A binder for this site on the co-chaperone DjlA N-terminal domain-containing protein from Bacteroidales has two kinds of chemistry to satisfy. The target's helices present phenylalanines and leucines, which suit a nonpolar partner, but among and around them lie acidic and basic side chains that are costly to bury without a hydrogen bond or a countercharge. The starting design was an 89-residue minibinder.

Target sequence: MLKRDFIMVQIEELGKVLAQLFDIRHDSNDGKSASLIDTLYTSLKIDKHQALTMDLETLRIKLDQGDHAGLQRMELIAKTMLEESFHNSIEARALLTKAKDILTYIQKSDQTFSLERVELIDFISNLLKD

Starting binder sequence: NPVDADGMTPRERRIKEAYLLLQLKITSLRILGRENMAAVLEVVRRGKTESPDAVMAFLKQQARKAGISEEENADALAHAQRRLEYLKQ

Predicted starting complex, target first:
């Protein structure tokens, strides 16, 4: 299996998990969202505490995993943090702050402009102003 | 007013609606492309008040006008439809 194909499969599977997190907002079983979030972090080979506390350069290097997909994995983590913030009111501000910082770092580091990232950064910025 | 019928405060409902509209915008942008931003913004505007079927008909019409295949974008179109349906709940 080509290394590029493995990354695409990983990203697609994690995207499905993110979609499931969106759909369980009204689920009274908080264990489902925690399990899905744990799956995302385990697949990215990082725990949530590391993701929240590492500086962005160190996070990129750790997520690069030797295949140069660090920015892609950082974006998945930022989206995971955003989705979790709707299910975890206690940590919501920390999650939103880190997600915004990650997306901003990607926007500066990635030569490809992304309107989606701009929209997400703006959305998170508005949430943090509340 | 602490919660509505779905168990949400007015603030939580406003955030949910804003996030659904953001997702609709992003999905429409993926389908129609940056060069069709006016159509993307119109999809979002219509999504606020019109039925999911009416908005999807407009989105598909704009895609067809731009030469964009519905079959190649079936997953994104289904995603847009789910967002519109959630907006009306």
């Amino acid at each position: 299996m080509l290394k590029r194909d493995f990354i695409m499969v990983q990203i697609e599977e994690l995207g499905k998990v993110l979609a499931q997190l969106f759909d369980i907002r009204h689920d009274s079983n908080d264990g489902k969202s925690a399990s899905l979030i744990d799956t995302l972090y385990t697949s990215l080979k990082i725990d949530k505490h590391q993701a929240l506390t590492m500086d962005l350069e160190t996070l990129r290097i750790k997520l690069d995993q030797g295949d140069h997909a660090g920015l892609q994995r950082m974006e998945l983590i930022a989206k995971t943090m955003l989705e979790e913030s709707f299910h975890n009111s206690i940590e919501a501000r920390a999650l939103l702050t880190k997600a915004k910082d990650i997306l901003t770092y990607i926007q500066k580091s990635d030569q490809t402009f992304s309107l989606e990232r701009v929209e997400l950064i703006d959305f998170i910025s508005n949430l943090l102003k509340d | 007013n602490p919660v509505d019928a779905d168990g949400m405060t007015p603030r939580e409902r406003r955030i949910k609606e804003a996030y659904l509209l953001l997702q609709l915008k992003i999905t429409s942008l993926r389908i129609l492309g940056r060069e069709n931003m006016a159509a993307v913004l119109e999809v979002v505007r219509r999504g606020k008040t019109e039925s999911p079927d009416a908005v999807m008909a407009f989105l598909k019409q704009q895609a067809r006008k731009a030469g964009i295949s519905e079959e190649e974008n079936a997953d994104a179109l289904a995603h847009a439809q789910r967002r519109l349906e959630y907006l009306k709940q």

All structures and binding changes here were computed rather than measured, reflecting how a structure prediction model judged each variant's interface.

At the start, binder helix 1 supplied most of the interface. Its Tyr19 sat among target Phe22, Leu82, Phe86 and Phe123, while its Arg11, Lys25 and Arg30 paired with target Asp130, Glu119 and Glu116, respectively. Binder helix 4 also reached target Phe22. Each trial made substitutions in the best binder so far, called the reference, and was compared with it.

Trial 1 changed Leu22 to Ser in helix 1 and Tyr86 to Phe in helix 4, and ranked worse. Binder Leu22 had rested against target Glu119 and Phe123; serine still met the ring and hydrogen-bonded to the glutamate. The new phenylalanine settled against target Phe22 and Asp23, which tyrosine had only grazed. Losing leucine's nonpolar bulk may have outweighed these gains, though neither substitution was tested alone.

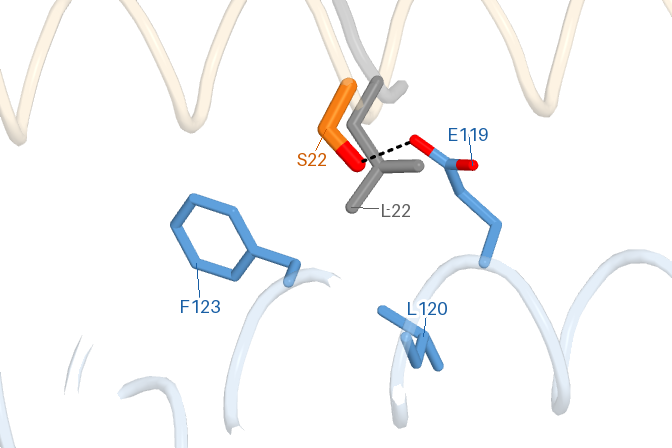
Binder Leu22 to Ser near target Glu119, Leu120 and Phe123, with the old side chain gray, the new one orange and target residues blue. These views use one predicted model apiece and draw its polar contacts as dashes; the description keeps to bonds found in a majority of the models.

In trial 2, Met8 to Thr in a loop and Tyr19 to Phe in helix 1 were together predicted to be damaging. The shorter threonine gave up methionine's contact with target His26. Phenylalanine stayed in the target's hydrophobic cluster but lacked the hydroxyl that had hydrogen-bonded to target Glu83. Either loss could account for the result.

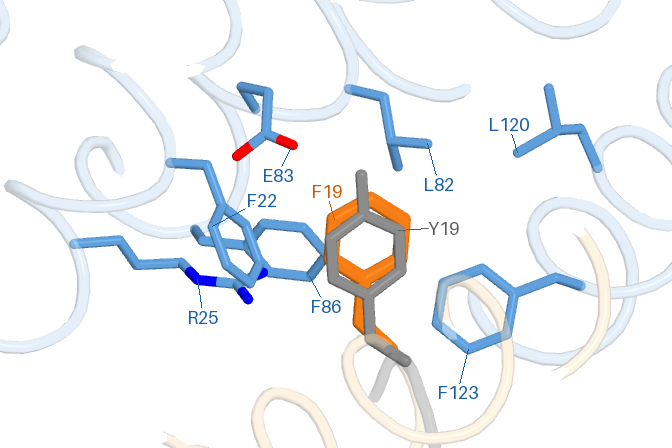
Binder Tyr19 to Phe among target Phe22, Leu82, Glu83, Phe86 and Phe123.

Trial 3 combined Ile15 to Trp with Leu29 to Lys, both in helix 1, and was computed to be unfavorable. Isoleucine had lain against target Phe86 and Leu127; tryptophan kept only the leucine contact and added a hydrogen bond to target Asp130. Lysine scarcely reached target Leu115, where binder Leu29 had packed. The new polar bond apparently did not repay the reduced hydrophobic contact.

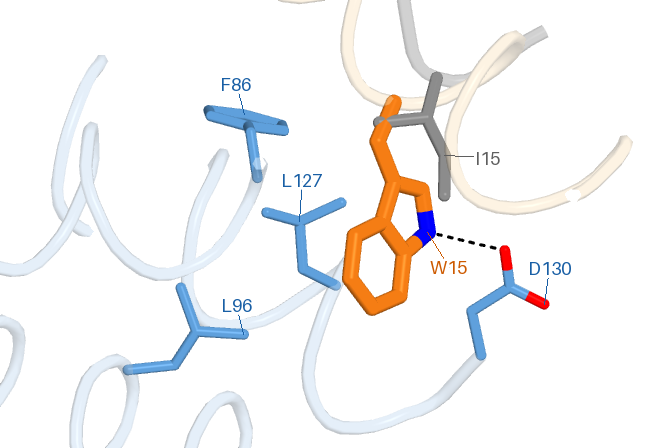
Binder Ile15 to Trp beside target Phe86, Leu96, Leu127 and Asp130.

Leu29 to Ile and Arg30 to Gly, the helix 1 substitutions of trial 4, were predicted to be tolerated, leaving the reference unchanged. Isoleucine preserved the contact with target Leu115. Glycine removed a salt bridge to target Glu116, but also a positive charge close to target Lys79, so the lost attraction and relieved repulsion may have roughly cancelled.

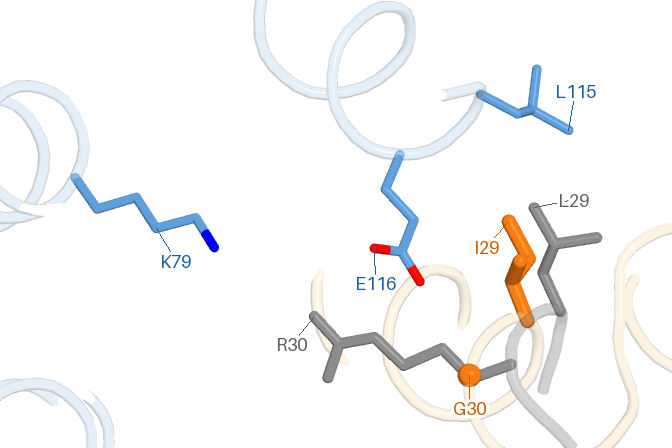
Binder Leu29 to Ile and Arg30 to Gly with target Lys79, Leu115 and Glu116.

Trial 5 changed Arg11 to Val and Leu29 to Phe in helix 1, giving what was expected to be a far weaker binder. The model could not place it reliably, so its contacts were unknown. Valine could not reproduce the salt bridge to target Asp130, and a rigid ring may have fitted poorly beside target Leu115, but both explanations were conjecture.

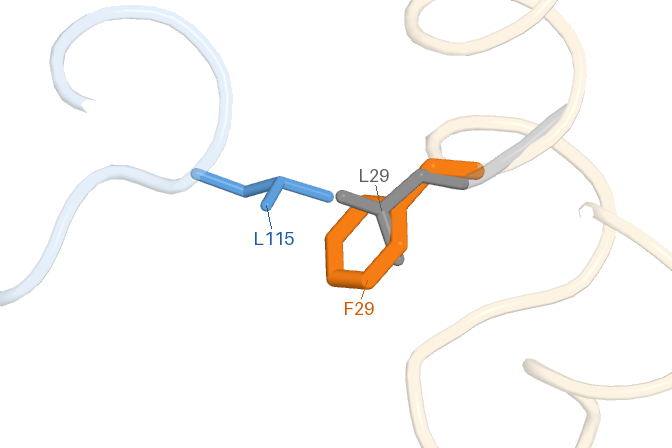
Binder Leu29 to Phe next to target Leu115.

With Leu20 to Ile and Lys25 to Asn in helix 1, trial 6 ranked worse. Isoleucine, which branches closer to the backbone, retained little of leucine's contact with target Phe22. The short, neutral asparagine hardly reached target Glu119, with which lysine had formed a salt bridge. Poorer fit and lost charge pairing were both plausible causes.

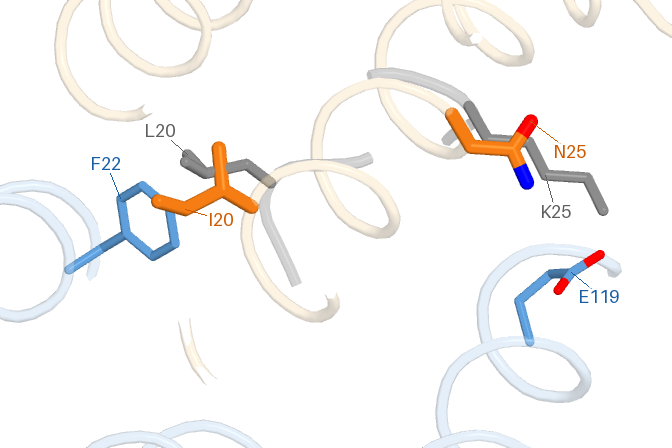
Binder Leu20 to Ile and Lys25 to Asn with target Phe22 and Glu119.

Trial 7 paired Tyr19 to Phe with Arg30 to Tyr and was predicted to be severely damaging. No dependable binding arrangement emerged. The substitutions removed the groups that had hydrogen-bonded to target Glu83 and formed a salt bridge with target Glu116. Since binder Arg30 had been dispensable in trial 4, the missing hydroxyl, the added ring at position 30 or both seemed likelier causes than the lost charge alone.

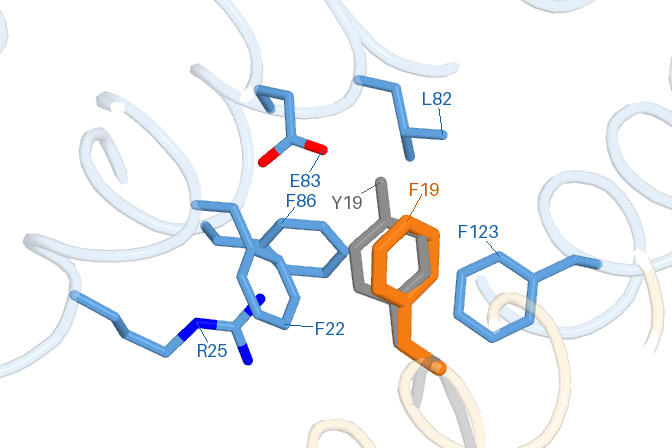
Binder Tyr19 to Phe, with the variant overlaid on the reference pose, near target Phe22, Glu83, Phe86 and Phe123.

In trial 8, Arg11 to His and Tyr86 to Leu were computed to be about neutral and were not kept. Histidine only brushed target Asp130, giving up the salt bridge, while leucine on helix 4 made firmer contact with target Phe22 than tyrosine had. Either the bridge mattered little or the added packing compensated for it.

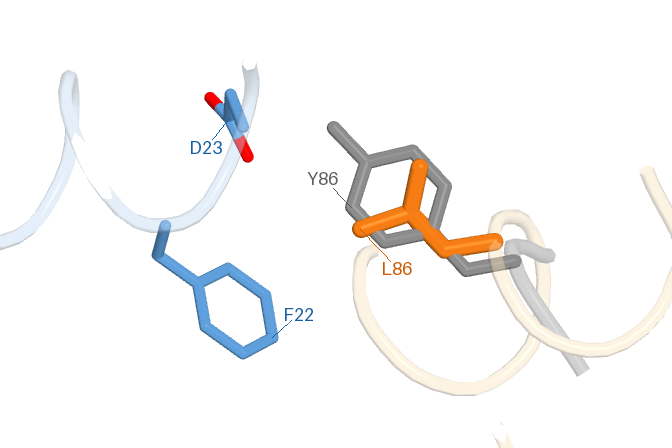
Binder Tyr86 to Leu beside target Phe22 and Asp23.

Trial 9 introduced Ala18 to Leu and Leu29 to Pro in helix 1 and ranked far worse. Alanine had been just within reach of target Phe123, and binder Leu29 had leaned on target Leu115, but the variant's placement was too uncertain to interpret. Proline lacks the backbone hydrogen that a helix uses for bonding and may have distorted this one; extra bulk at binder position 18 could also have contributed.

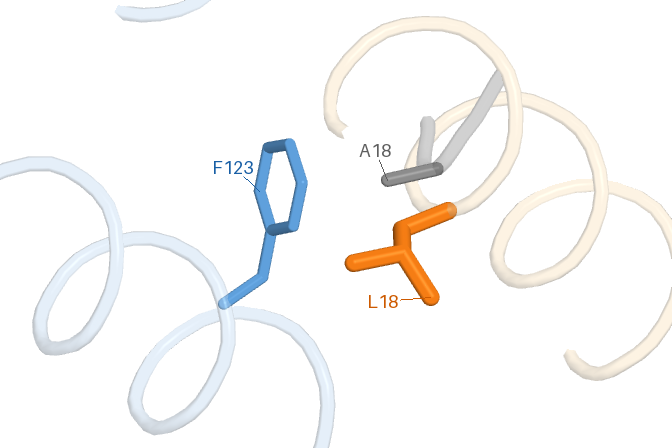
Binder Ala18 to Leu next to target Phe123.

Arg11 to Tyr and Lys25 to Arg, in trial 10, were expected to hurt greatly. The original residues had formed salt bridges with target Asp130 and Glu119, respectively. Tyrosine removed one charge, while arginine kept the other in a larger, flatter group. With no trustworthy structure of the complex, contacts could not explain the size of the drop.

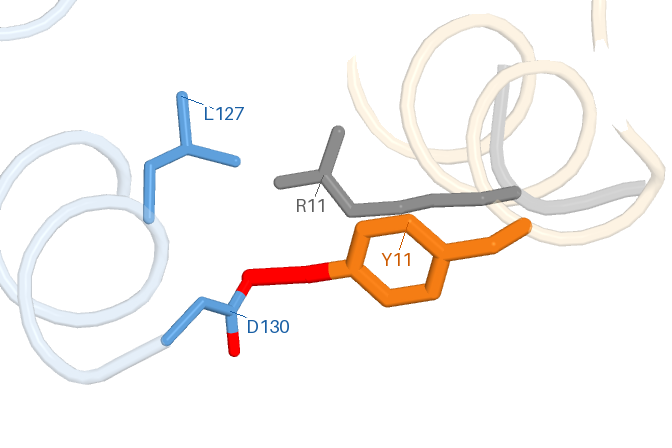
Binder Arg11 to Tyr near target Leu127 and Asp130.

Trial 11 changed only Gln89 to Arg and ranked about the same, so the starting design remained the reference. Neither side chain made lasting contact with the target from the binder's terminal loop, which probably left the added charge with little to act on.

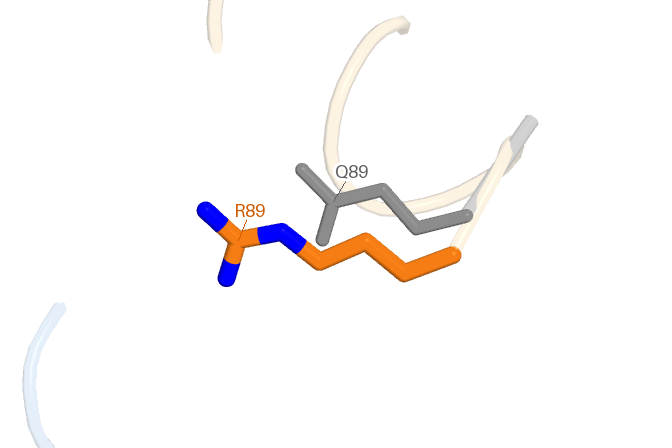
Binder Gln89 to Arg, with no target residue close enough to be drawn.

Trial 12 changed only Leu29 to Arg, which was predicted to be advantageous and entered the reference. Arginine kept the packing against target Leu115 and added a salt bridge to target Glu119; elsewhere, binder Arg82 came against target Asp23. Arginine's hydrocarbon stem and charged tip seemed to suit this boundary between nonpolar and acidic surface. Charge alone may not have sufficed, since lysine formed no such bridge in trial 3, although it came with another substitution.

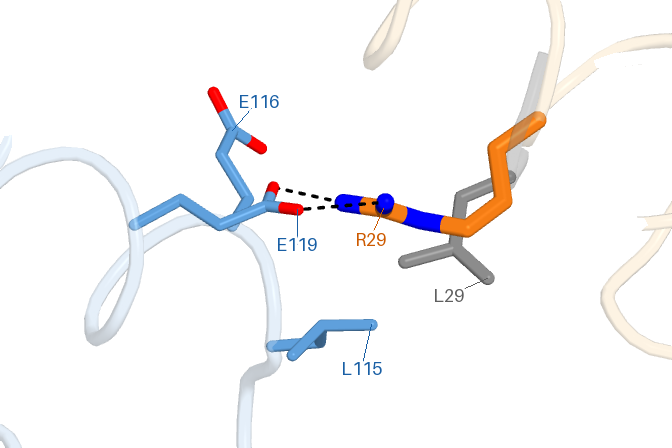
Binder Leu29 to Arg with target Leu115, Glu116 and Glu119.

In trial 13, Tyr19 to Asn was computed to be strongly unfavorable. Asparagine still touched target Phe22, Phe86 and Phe123, but lost target Leu82 and Glu83, including the hydrogen bond. The contact between binder Arg82 and target Asp23 also disappeared. This lone substitution suggested that the pocket needed a large ring to fill it and a polar tip that reached the glutamate.

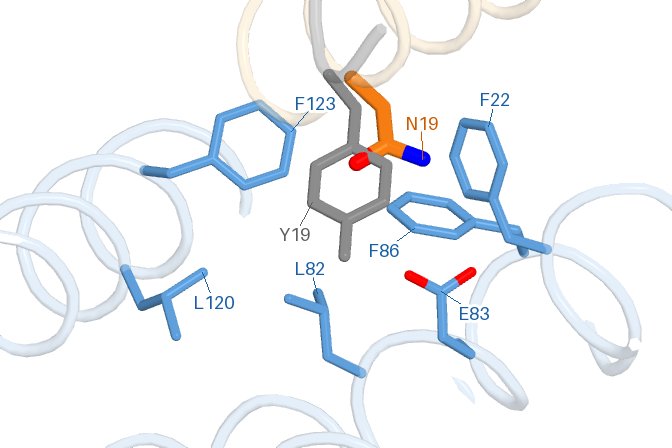
Binder Tyr19 to Asn among target Phe22, Leu82, Glu83, Phe86 and Phe123.

Ala5 to Gly, in trial 14, was predicted to be tolerated and was not carried forward. This binder loop position had no persistent target contact in either form. Elsewhere, binder Asp6 lost a salt bridge to target Arg25 and binder Arg34 left target Leu115, suggesting that those contacts contributed little.

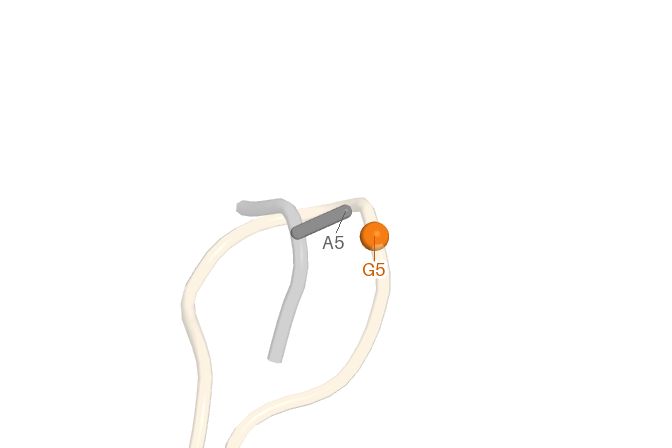
Binder Ala5 to Gly, with no target residue near enough to appear.

Trial 15 combined Ala18 to Met and Gln23 to Phe in helix 1 and ranked far worse. Methionine, like alanine, only skimmed target Phe123, while the new phenylalanine lost glutamine's contact with target Phe22 and found no stable replacement. These modest changes did not fully explain so large a decline. Enlarging binder Ala18 had also accompanied a steep fall in trial 9, but neither trial isolated it.

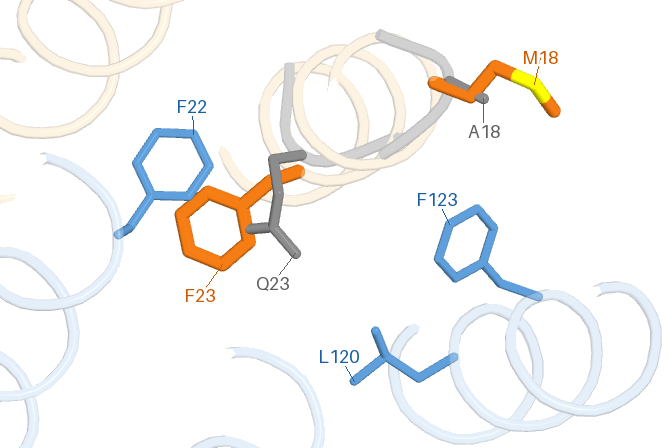
Binder Gln23 to Phe and Ala18 to Met near target Phe22, Leu120 and Phe123.

Trial 16 changed Lys16 to Asp in helix 1 and His79 to Phe in helix 4; the variant was expected to be a stronger binder and became the reference. Lysine, hydrogen-bonded to target His26 at the start, had made only glancing contact with target Phe22 and Phe86 in the outgoing reference. Aspartate formed a salt bridge with target Arg25 and a hydrogen bond with target His26, so a negative charge appeared to suit this loop. Phenylalanine sat more snugly against target Ala19 than histidine had.

Elsewhere, binder Arg83 gained a salt bridge to target Asp23 and binder Tyr86 met target His26, while binder Asp6, Met8 and Arg82 lost contacts. The gain could not be assigned to either substitution alone.

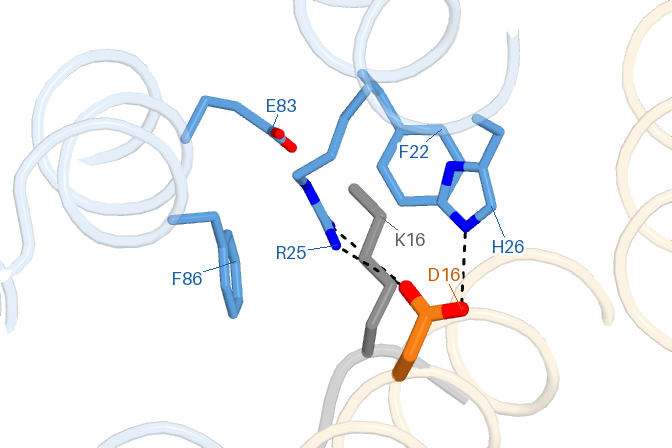
Binder Lys16 to Asp with target Phe22, Arg25, His26, Glu83 and Phe86.

In trial 17, Arg34 to Lys in a loop and Arg83 to Ile in helix 4 were together expected to help, and both were kept. Lysine dropped arginine's contact with target Leu115, and isoleucine stayed against target Phe22 without the salt bridge to target Asp23. Binder Phe79 now also reached target Phe22, and binder Leu20 met target Arg25. Target His26 regained binder Met8 but lost its contacts with binder Asp16 and Tyr86. A more hydrophobic enclosure of target Phe22 may have outweighed the losses, although the substitutions were not separated.

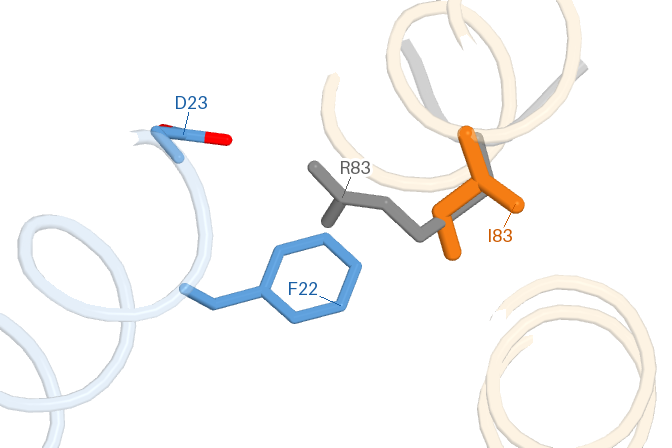
Binder Arg83 to Ile beside target Phe22 and Asp23.

The trial 17 variant was the best overall and ranked far better than the start, with a confidently predicted interface. It carried Lys16 to Asp, Leu29 to Arg, Arg34 to Lys, His79 to Phe and Arg83 to Ile.

Final binder sequence: NPVDADGMTPRERRIDEAYLLLQLKITSRRILGKENMAAVLEVVRRGKTESPDAVMAFLKQQARKAGISEEENADALAFAQRILEYLKQ

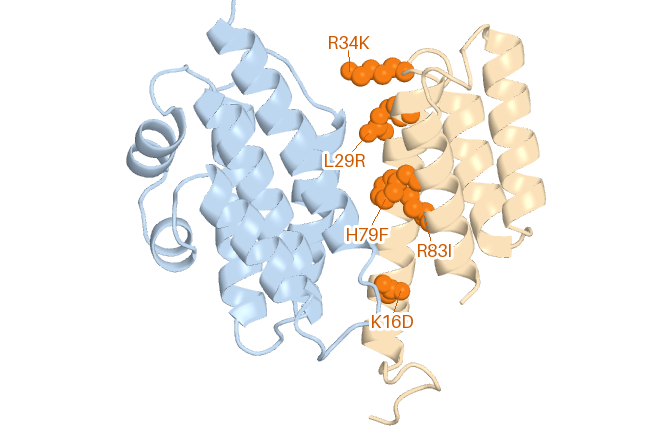
The whole final complex, with the target pale blue, the binder pale orange and side chains that differ from the start as orange spheres.

The predictions favored a binder helix anchored by tyrosine at position 19, its ring among target Phe22, Leu82, Phe86 and Phe123 and its hydroxyl on target Glu83. Around that anchor, the best design kept aliphatic side chains, Ile15, Leu20 and Leu22, against target Leu127, Phe22 and Phe123, respectively. From helix 4, nonpolar binder Phe79 and Ile83 further covered target Phe22, while binder Arg82 and Tyr86 gave target Asp23 polar partners.

At the edges, the predictions favored complementary charges with enough reach: binder Lys25 and Arg29 at target Glu119, and binder Asp16 at target Arg25. Of these, only Arg29 was supported by a lone substitution. Binder Arg11 and Arg30 also formed salt bridges, but each was replaced in one paired trial at no clear cost.

The clearest thing to avoid was a small polar residue in place of binder Tyr19. Paired substitutions also counted, less decisively, against removing its hydroxyl, shortening binder Leu22 or Lys25, enlarging binder Ala18, putting proline in helix 1, or adding aromatic rings at binder positions 11, 15, 23, 29 and 30.